A nanobody and an SCP2 domain, substitution by substitution

The target was an SCP2 domain-containing protein from a Candidatus Lokiarchaeota archaeon: MVDMKLASEVKGLRDKGFGDDPKLVLKIFELMKQASAEIDDLQEELEDIDEFVGQMVVEDKDFKWWVKIGDGTFDYGEGESSDPSFTMSGNWETMGGLMSGEMIN

The starting nanobody, numbered sequentially along its chain, was: EVQLVESGGGLVQPGGSLRLSCAASGYTSSINVMGWYRQAPGKGREFVAAIYNTGITVYADSVKGRFTISRDNSKNTVYLQMNSLRAEDTAVYYCAAALGPSFIPLYWGQGTQVTVSS

In silico complex, binder last:
Amino acid sequence: MVDMKLASEVKGLRDKGFGDDPKLVLKIFELMKQASAEIDDLQEELEDIDEFVGQMVVEDKDFKWWVKIGDGTFDYGEGESSDPSFTMSGNWETMGGLMSGEMIN
Amino acid sequence: EVQLVESGGGLVQPGGSLRLSCAASGYTSSINVMGWYRQAPGKGREFVAAIYNTGITVYADSVKGRFTISRDNSKNTVYLQMNSLRAEDTAVYYCAAALGPSFIPLYWGQGTQVTVSS
């Protein structure tokens, strides 16, 4: 079941930003993990995709996280992955901006 | 609802180039990320490249340096320039659109065939 308190919190973070705390981006990925487990349409899309891993790096905050998508799953974690399919790096202004800003209705 | 229409596929010799296009229509203001996946026979859909609304791009390691994704801001159209094509690039290429930064596509085009053969 998707945590509705988490959903409300994520909406607030995406609307207002994450300030100087990059760890708050992980709440978005936790919400997506919960949604992917509960929403049949998302589960079906994940089953059609070969697994890939994205590594995200916030260069000026010494913060990293990874996301794993496909083969029927969505997962994420703080830190480095061992074999990423791609790496996306940037300063916090850039990386935080990608995770927040004007959002999907 | 979003509709995605791909074009530009075809038959090309190894070392050649193709440019794929994907036009998005409908309620496109909800799309944060557009990109390309590809599917070879007997395999699932493999991530190729994506571009965020901000213009930031990501590429799978297997295509980095050979493929370039770009966006026409005025038309909700995404392009994939594919250079130095190899036999292993042979696949149906699908345009995809995702909500938010998760890269989980919710909308797909019908696909365009790219065949790299001597």
């Amino acid at each position: 079941m998707v945590d509705m308190k988490l959903a409300s919190e994520v909406k607030g973070l995406r609307d207002k930003g994450f300030g100087d705390d990059p760890k708050l981006v992980l709440k978005i990925f936790e919400l997506m993990k919960q949604a992917s487990a509960e929403i049949d349409d998302l589960q079906e899309e994940l089953e059609d995709i070969d697994e890939f891993v994205g590594q995200m790096v916030v260069e000026d905050k010494d913060f990293k996280w990874w996301v794993k998508i496909g083969d029927g799953t969505f997962d994420y974690g703080e830190g480095e992955s061992s074999d990423p399919s791609f790496t996306m790096s940037g300063n916090w202004e850039t990386m935080g901006g990608l995770m927040s800003g004007e959002m999907i209705n | 609802e979003v509709q995605l229409v791909e074009s530009g596929g075809g038959l090309v010799q190894p070392g050649g180039s193709l440019r794929l296009s994907c036009a998005a229509s409908g309620y496109t203001s909800s799309i944060n990320v557009m990109g390309w996946y590809r599917q070879a026979p007997g395999k699932g859909r493999e991530f190729v490249a994506a571009i965020y609304n901000t213009g930031i791009t990501v590429y799978a390691d297997s295509v980095k340096g050979r493929f370039t994704i770009s966006r026409d801001n005025s038309k909700n159209t995404v392009y994939l320039q594919m250079n130095s094509l190899r036999a292993e690039d042979t696949a149906v290429y699908y345009c995809a659109a995702a909500l938010g930064p998760s890269f989980i596509p919710l909308y797909w085009g019908q696909g365009t065939q790219v065949t790299v053969s001597s």

Every structure and binding outcome here came from a computed prediction of the interface, and none was measured.

The first step made Pro101→Leu + Pro105→Leu in the binder's CDR3 loop. Pro101 had rested against target Met99, while Pro105 only grazed target Glu45 and Ile49. The model expected binding to fall and could not place the variant reliably. Proline restricts the backbone, so losing both may have loosened the loop, though neither substitution was tested alone. The starting sequence remained the working design.

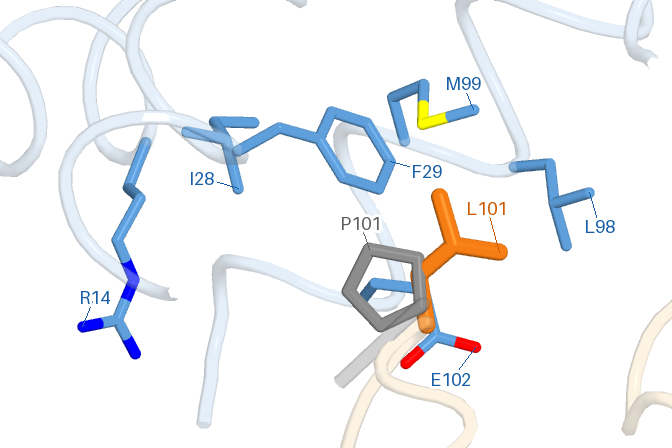
Pro101→Leu near target Phe29, Leu98 and Met99, with the old side chain gray, the new one orange and target residues blue. The close-ups each come from a single predicted structure, whose polar contacts are dashed; the discussion ignores those that don't recur across predictions.

Step 2 tried Ser102→Tyr in CDR3, where the serine touched target Met32. It was flagged as probably neutral for predicted affinity and was not kept. The tyrosine reached target Ile28 as well as Met32, but the extra contact brought no evident benefit.

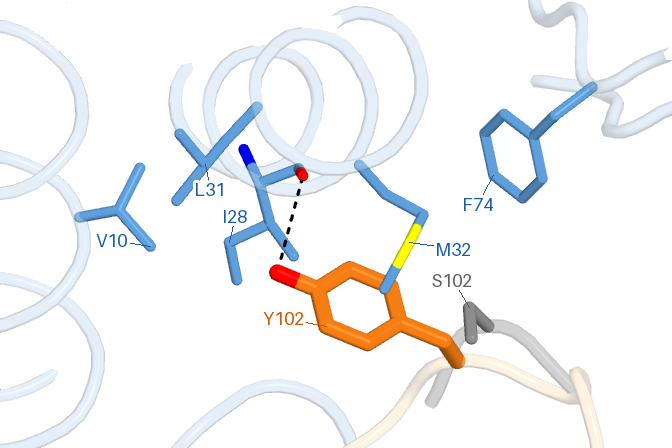
Ser102→Tyr near target Ile28, Met32 and Phe74.

Step 3 combined Tyr52→Glu + Ser102→Ala. The binder's Tyr52, in CDR2, had lain against target Met88 and Leu98, and Ser102 against target Met32. Relative to the working design, the variant was predicted to bind worse, and it was dropped. Its placement was uncertain. Putting a charge against hydrophobic side chains is usually costly, although the alanine may also have contributed.

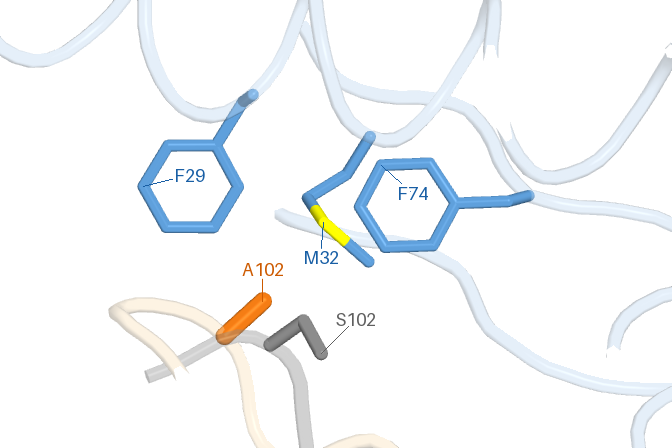
Ser102→Ala, overlaid on the earlier pose, near target Phe29, Met32 and Phe74.

Step 4 made Gly100→Ala + Pro101→Ile in CDR3. The glycine had brushed target Arg14, and the proline had contacted target Met99. The computed effect on binding was unfavorable, and the pair was discarded. No dependable binding geometry emerged. Both variants lacking Pro101 had fared poorly, suggesting that it helped shape the loop, but each carried a second substitution.

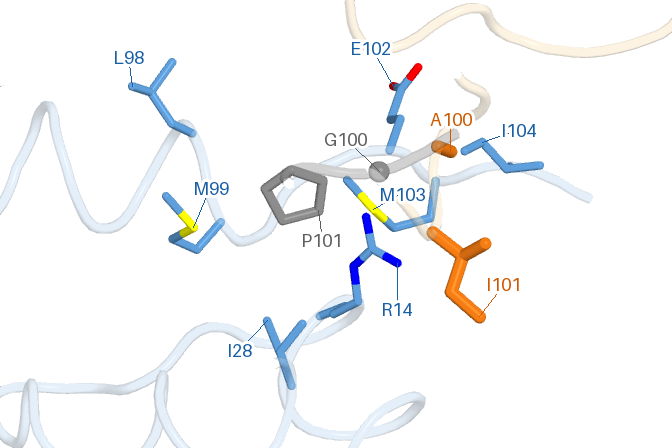
Gly100→Ala + Pro101→Ile, overlaid on the earlier pose, near target Arg14, Leu98 and Met99.

Step 5 shortened a CDR2 side chain that touched target Leu98, with Ile56→Val. The model expected binding to hold, and the working design kept isoleucine. Valine met target Met88 and Leu98, so either branched hydrophobic residue seemed adequate.

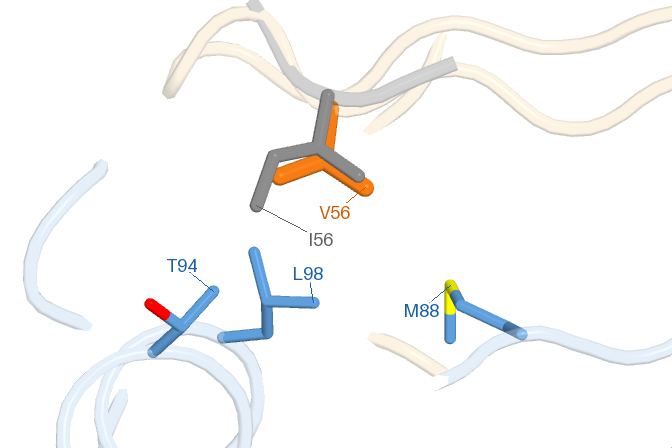
Ile56→Val near target Met88, Thr94 and Leu98.

Step 6 introduced Leu99→Lys in CDR3, where the leucine leaned on target Ile104. The prediction flagged little change in affinity, and leucine stayed. Lysine made no lasting contact with the target, which suggested that the leucine's contact had contributed little.

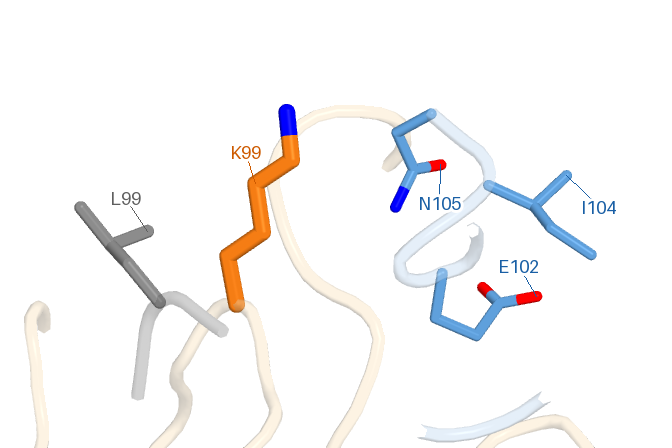
Leu99→Lys near target Glu102, Ile104 and Asn105.

Step 7 tried Ser102→Phe, again replacing the serine beside target Met32. In the model, the variant bound about as well as the working design, and it was not adopted. The nanobody took a different pose, with the ring among target Val25, Phe29, Trp65, Met95, Leu98 and Met99. Extensive hydrophobic contact in another orientation did not amount to a predicted gain.

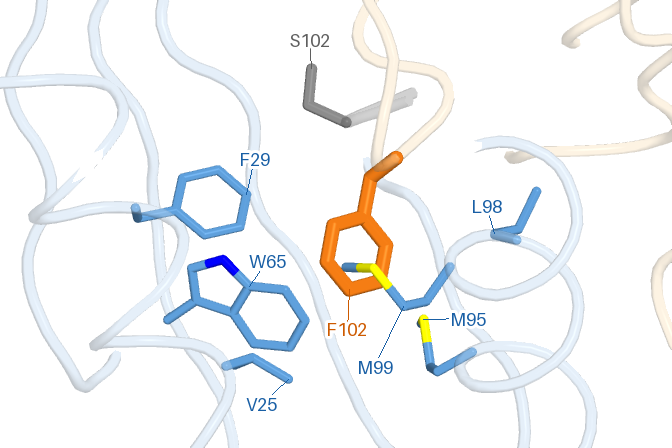
Ser102→Phe, with the old binder overlaid on the new pose, near target Phe29, Trp65 and Met99.

Step 8 made Pro105→Asp, replacing the proline that skimmed target Glu45 and Ile49. The predicted effect on binding was favorable, and this became the working design. Asp105 lay against target Leu42 and formed a backbone hydrogen bond to target Glu45. The binder's Leu106 gained both a backbone hydrogen bond and packing with that glutamate, while its Trp108 lost a hydrogen bond there and its Ser102 left target Met32. Unlike proline, aspartate has a backbone NH to donate, which probably helped the loop grip Glu45.

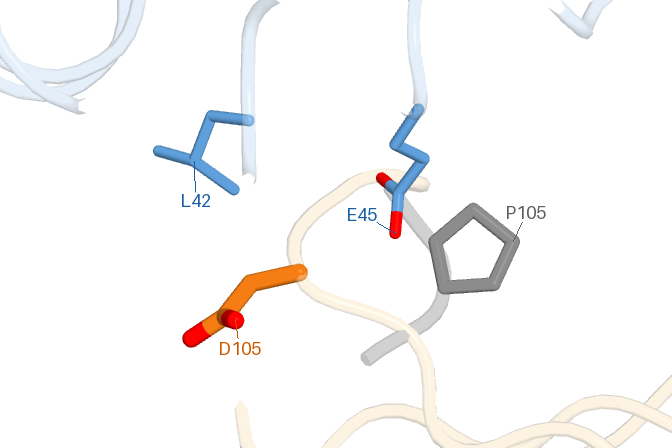
Pro105→Asp, with the old binder overlaid on the new pose, near target Leu42 and Glu45.

Step 9 tried Leu106→Phe at the CDR3 residue that now hydrogen-bonded to target Glu45 and lay against it. The model expected binding to fall sharply, so leucine stayed. The variant could not be positioned with confidence. A rigid ring may have been too bulky to let the backbone approach the glutamate.

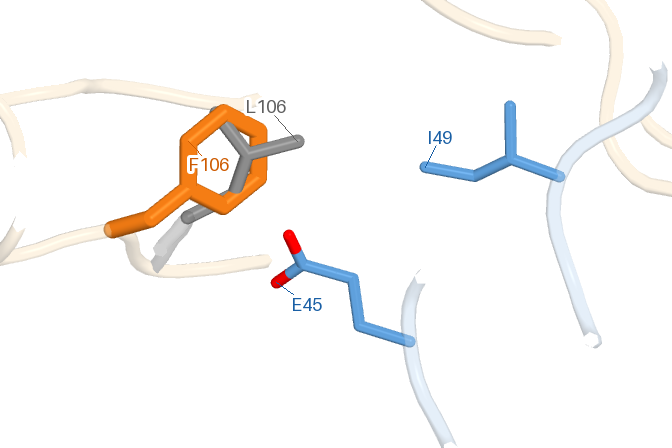
Leu106→Phe, overlaid on the earlier pose, near target Glu45 and Ile49.

Step 10 made Asp105→Val, replacing the residue that touched target Leu42 and bonded to target Glu45. It was flagged for a large predicted loss of affinity and set aside. Valine made only glancing contact with Glu45. The binder's Leu106 lost its hold on that residue, and its Ser102 and Trp108 regained their starting contacts. Valine also has a backbone NH, so that alone was insufficient; aspartate's shape or polarity probably favored the necessary turn.

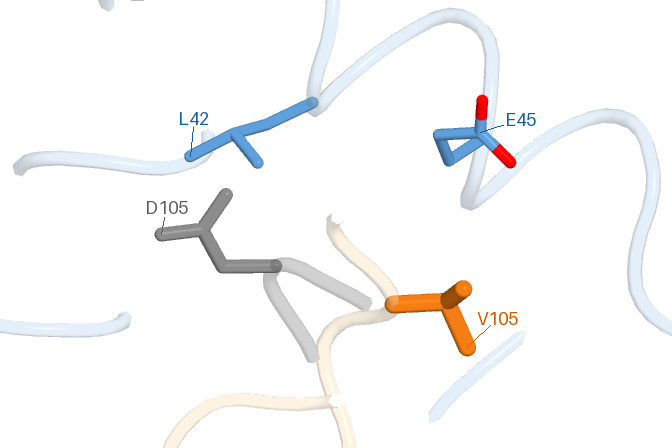
Asp105→Val near target Leu42 and Glu45.

Step 11 paired Asn32→Val + Phe103→Trp. Asn32, in CDR1, had lightly touched target Leu98 and Gly101, while Phe103, in CDR3, sat against target Ile69 and Phe86. The variant was predicted to bind far worse than the working design and was dropped. The model found no trustworthy placement. Tryptophan may have overfilled the site, but its effect could not be separated from the valine's.

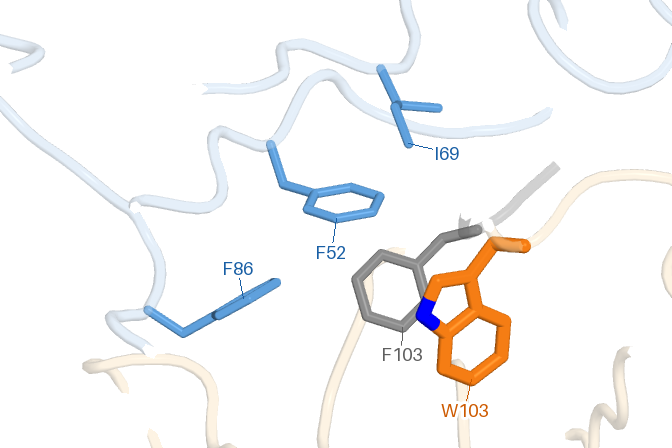
Phe103→Trp near target Phe52, Ile69 and Phe86.

Step 12 made Phe103→Met alone, replacing the same ring beside target Ile69 and Phe86. The computed effect on binding was favorable, and the substitution joined the working design. The methionine settled against target Phe52. Its flexible hydrophobic chain may have fitted this surface more easily than a ring, though the contacts alone did not explain the gain.

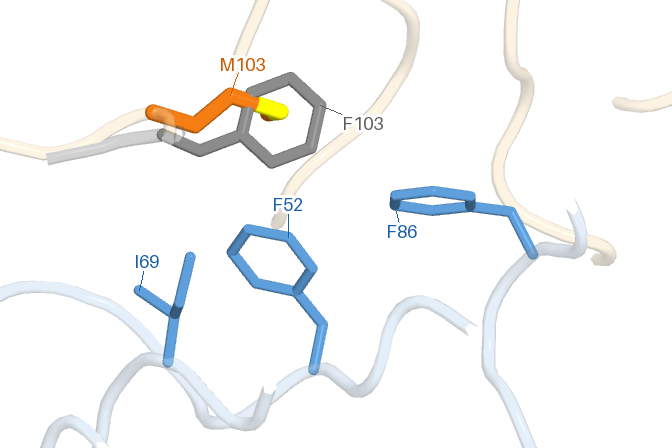
Phe103→Met near target Phe52, Ile69 and Phe86.

Step 13 restored the original residue with Asp105→Pro, where aspartate still contacted target Leu42 and bonded to target Glu45. The model expected binding to drop steeply, and aspartate was retained. Proline touched target Ile49 instead. The binder's Met103 left target Phe52, and its Ile104 traded target Met32 and Ile69 for Leu46. Position 105 thus seemed to influence how its neighbors were seated.

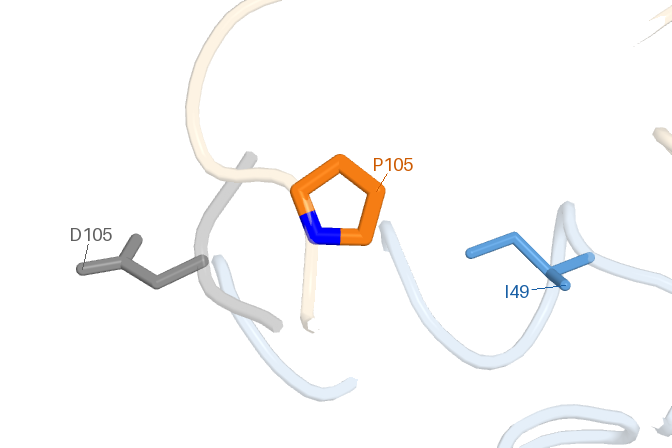
Asp105→Pro, with the old binder overlaid on the new pose, near target Ile49.

Step 14 tried Ile104→Phe in CDR3, where isoleucine nestled among target Met32, Ile69 and Phe74. The prediction flagged a large affinity loss, and isoleucine stayed. The ring reached target Ser36, Leu42, Leu46, Ile69 and Phe74, but the binder's Ser102, Leu106 and Trp108 lost packing, and its Asp105 came close to the like-charged target Glu45. The added bulk probably displaced the surrounding loop.

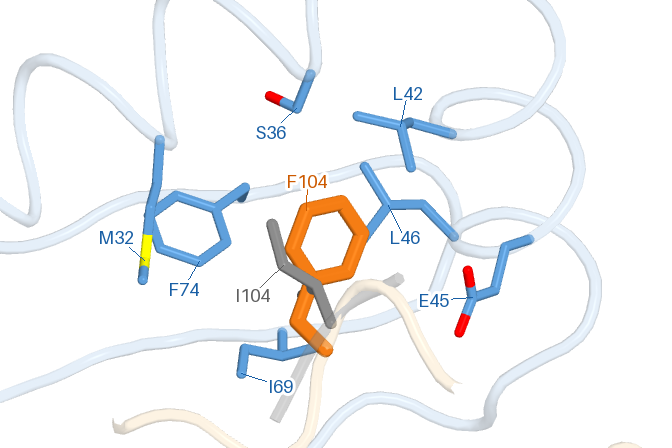
Ile104→Phe near target Met32, Leu42, Leu46, Ile69 and Phe74.

Step 15 combined Tyr52→Phe + Leu106→Phe. The tyrosine had covered target Met88 and Leu98, and the leucine had held target Glu45. Against the working design, predicted binding was much weaker, and neither was kept. The complex was too uncertain to interpret. Leu106→Phe had already done comparable harm alone, so this said little about the tyrosine's hydroxyl.

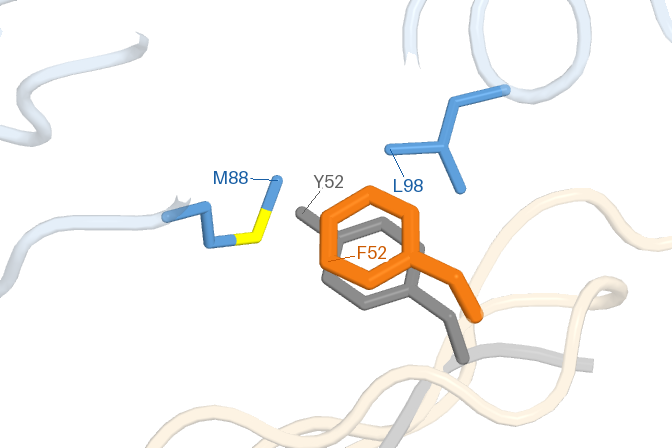
Tyr52→Phe near target Met88 and Leu98.

Step 16 revisited Ser102→Tyr, with the serine now against target Phe29 and Phe74. The computed effect on binding was strongly unfavorable, and the variant was dropped. No reliable pose emerged. The same substitution had been neutral in step 2, so the changes at binder positions 103 and 105 may have altered the room available to the ring.

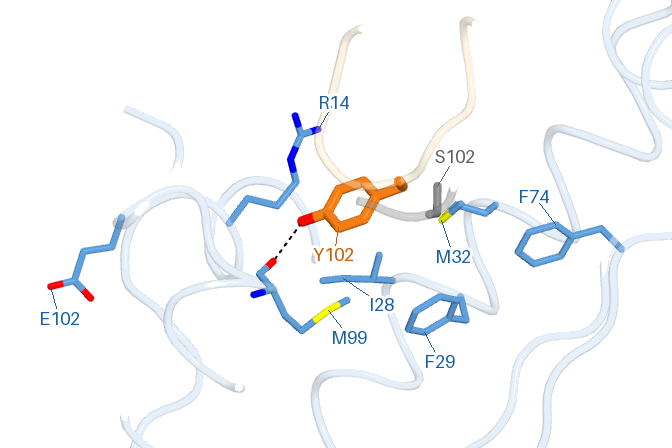
Ser102→Tyr near target Arg14, Phe29, Met32 and Phe74.

Step 17 made Leu99→Tyr + Gly100→Tyr, at positions that each only brushed target Met103. The model expected binding to fall greatly, and the working design stood. It could not settle on a placement. Adjacent rings may have crowded the loop or distorted its backbone.

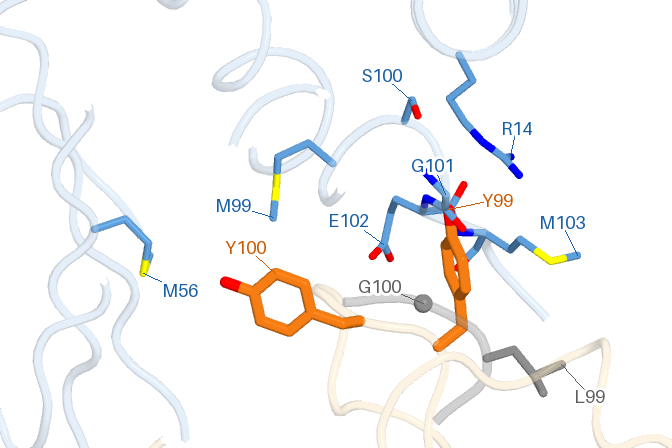
Leu99→Tyr + Gly100→Tyr, overlaid on the earlier pose, near target Arg14, Met99 and Met103.

Step 18 paired Tyr59→Val + Gly100→Ser. Tyr59, in CDR2, had grazed target Ser85 and Phe86, and Gly100 had grazed target Met103. The pair was flagged for a predicted affinity gain, and both entered the working design. Val59 kept the same faint contacts, Ser100 brushed target Arg14, and the binder's Asp61 gained packing with target Ser85. These small shifts neither explained the gain nor showed which substitution produced it.

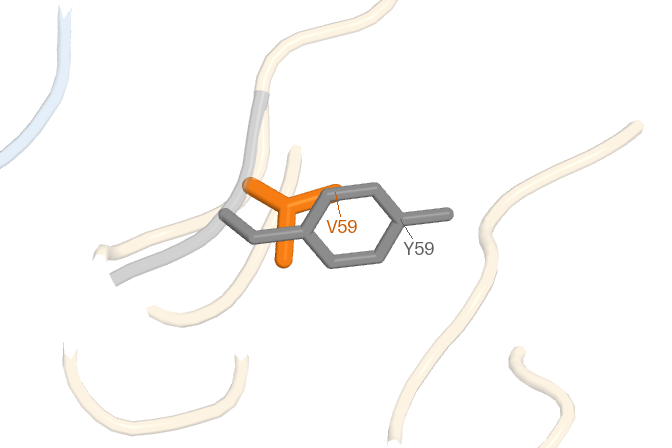
Tyr59→Val, with no target residue close enough to be drawn.

Step 19 made Thr54→Val + Ser102→Tyr. Thr54, in CDR2, had lightly touched target Leu98 and Ile104, and Ser102 now met target Phe29, Met32 and Phe74. The variant was predicted to bind better than the working design and replaced it. Val54 remained peripheral. Tyr102 lay against target Arg14, Ile28, Phe29, Met32 and Met99, hydrogen-bonding to Arg14 and the Met99 backbone, while several other contacts shifted. A ring with a polar tip plausibly suited this hydrophobic pocket and its polar edge. Given steps 2 and 16, however, any benefit apparently depended on the surrounding substitutions, and the valine's share was unknown.

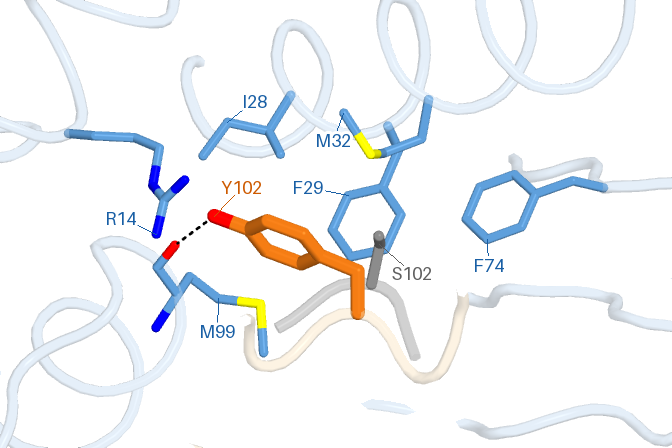
Ser102→Tyr near target Arg14, Ile28, Phe29, Met32 and Met99.

That design was the best overall, with a confidently modelled interface and far better predicted binding than the start. It carried Thr54→Val + Tyr59→Val + Gly100→Ser + Ser102→Tyr + Phe103→Met + Pro105→Asp: EVQLVESGGGLVQPGGSLRLSCAASGYTSSINVMGWYRQAPGKGREFVAAIYNVGITVVADSVKGRFTISRDNSKNTVYLQMNSLRAEDTAVYYCAAALSPYMIDLYWGQGTQVTVSS

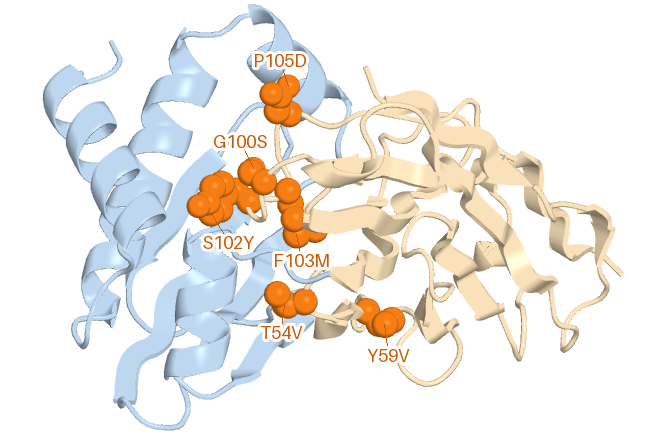
The whole final complex, with the target pale blue, the binder pale orange and the side chains that differ from the start as orange spheres.

The predictions favored a binder whose CDR3 fitted the target's hydrophobic surface with modest bulk and held its polar edge. At binder positions 103 and 104, that meant methionine against target Phe52 and isoleucine against target Leu42 and Phe74. Binder Asp105 and Leu106 supplied backbone hydrogen bonds to target Glu45, despite the aspartate's nearby like charge. Binder Pro101 met target Leu98 and Met99, and Tyr102 reached target Arg14, though tyrosine was favored only in the final sequence context.

Outside CDR3, the favored design kept aromatic or branched hydrophobic residues at binder positions 47, 52, 56 and 58, covering target Phe52, Phe86, Met88 and Leu98. The backbones of binder Gly44, Arg45 and Asp61 bonded to target Asp48, Asp50 and Ser85.

The predictions argued against phenylalanine at binder positions 104 and 106, and against valine or proline at 105. Less certainly, because these came in pairs, they disfavored replacing binder Pro101, charging position 52, or putting large rings at 99, 100 and 103. Additional contact at one position was no guarantee of better predicted binding when it disturbed the rest of the loop.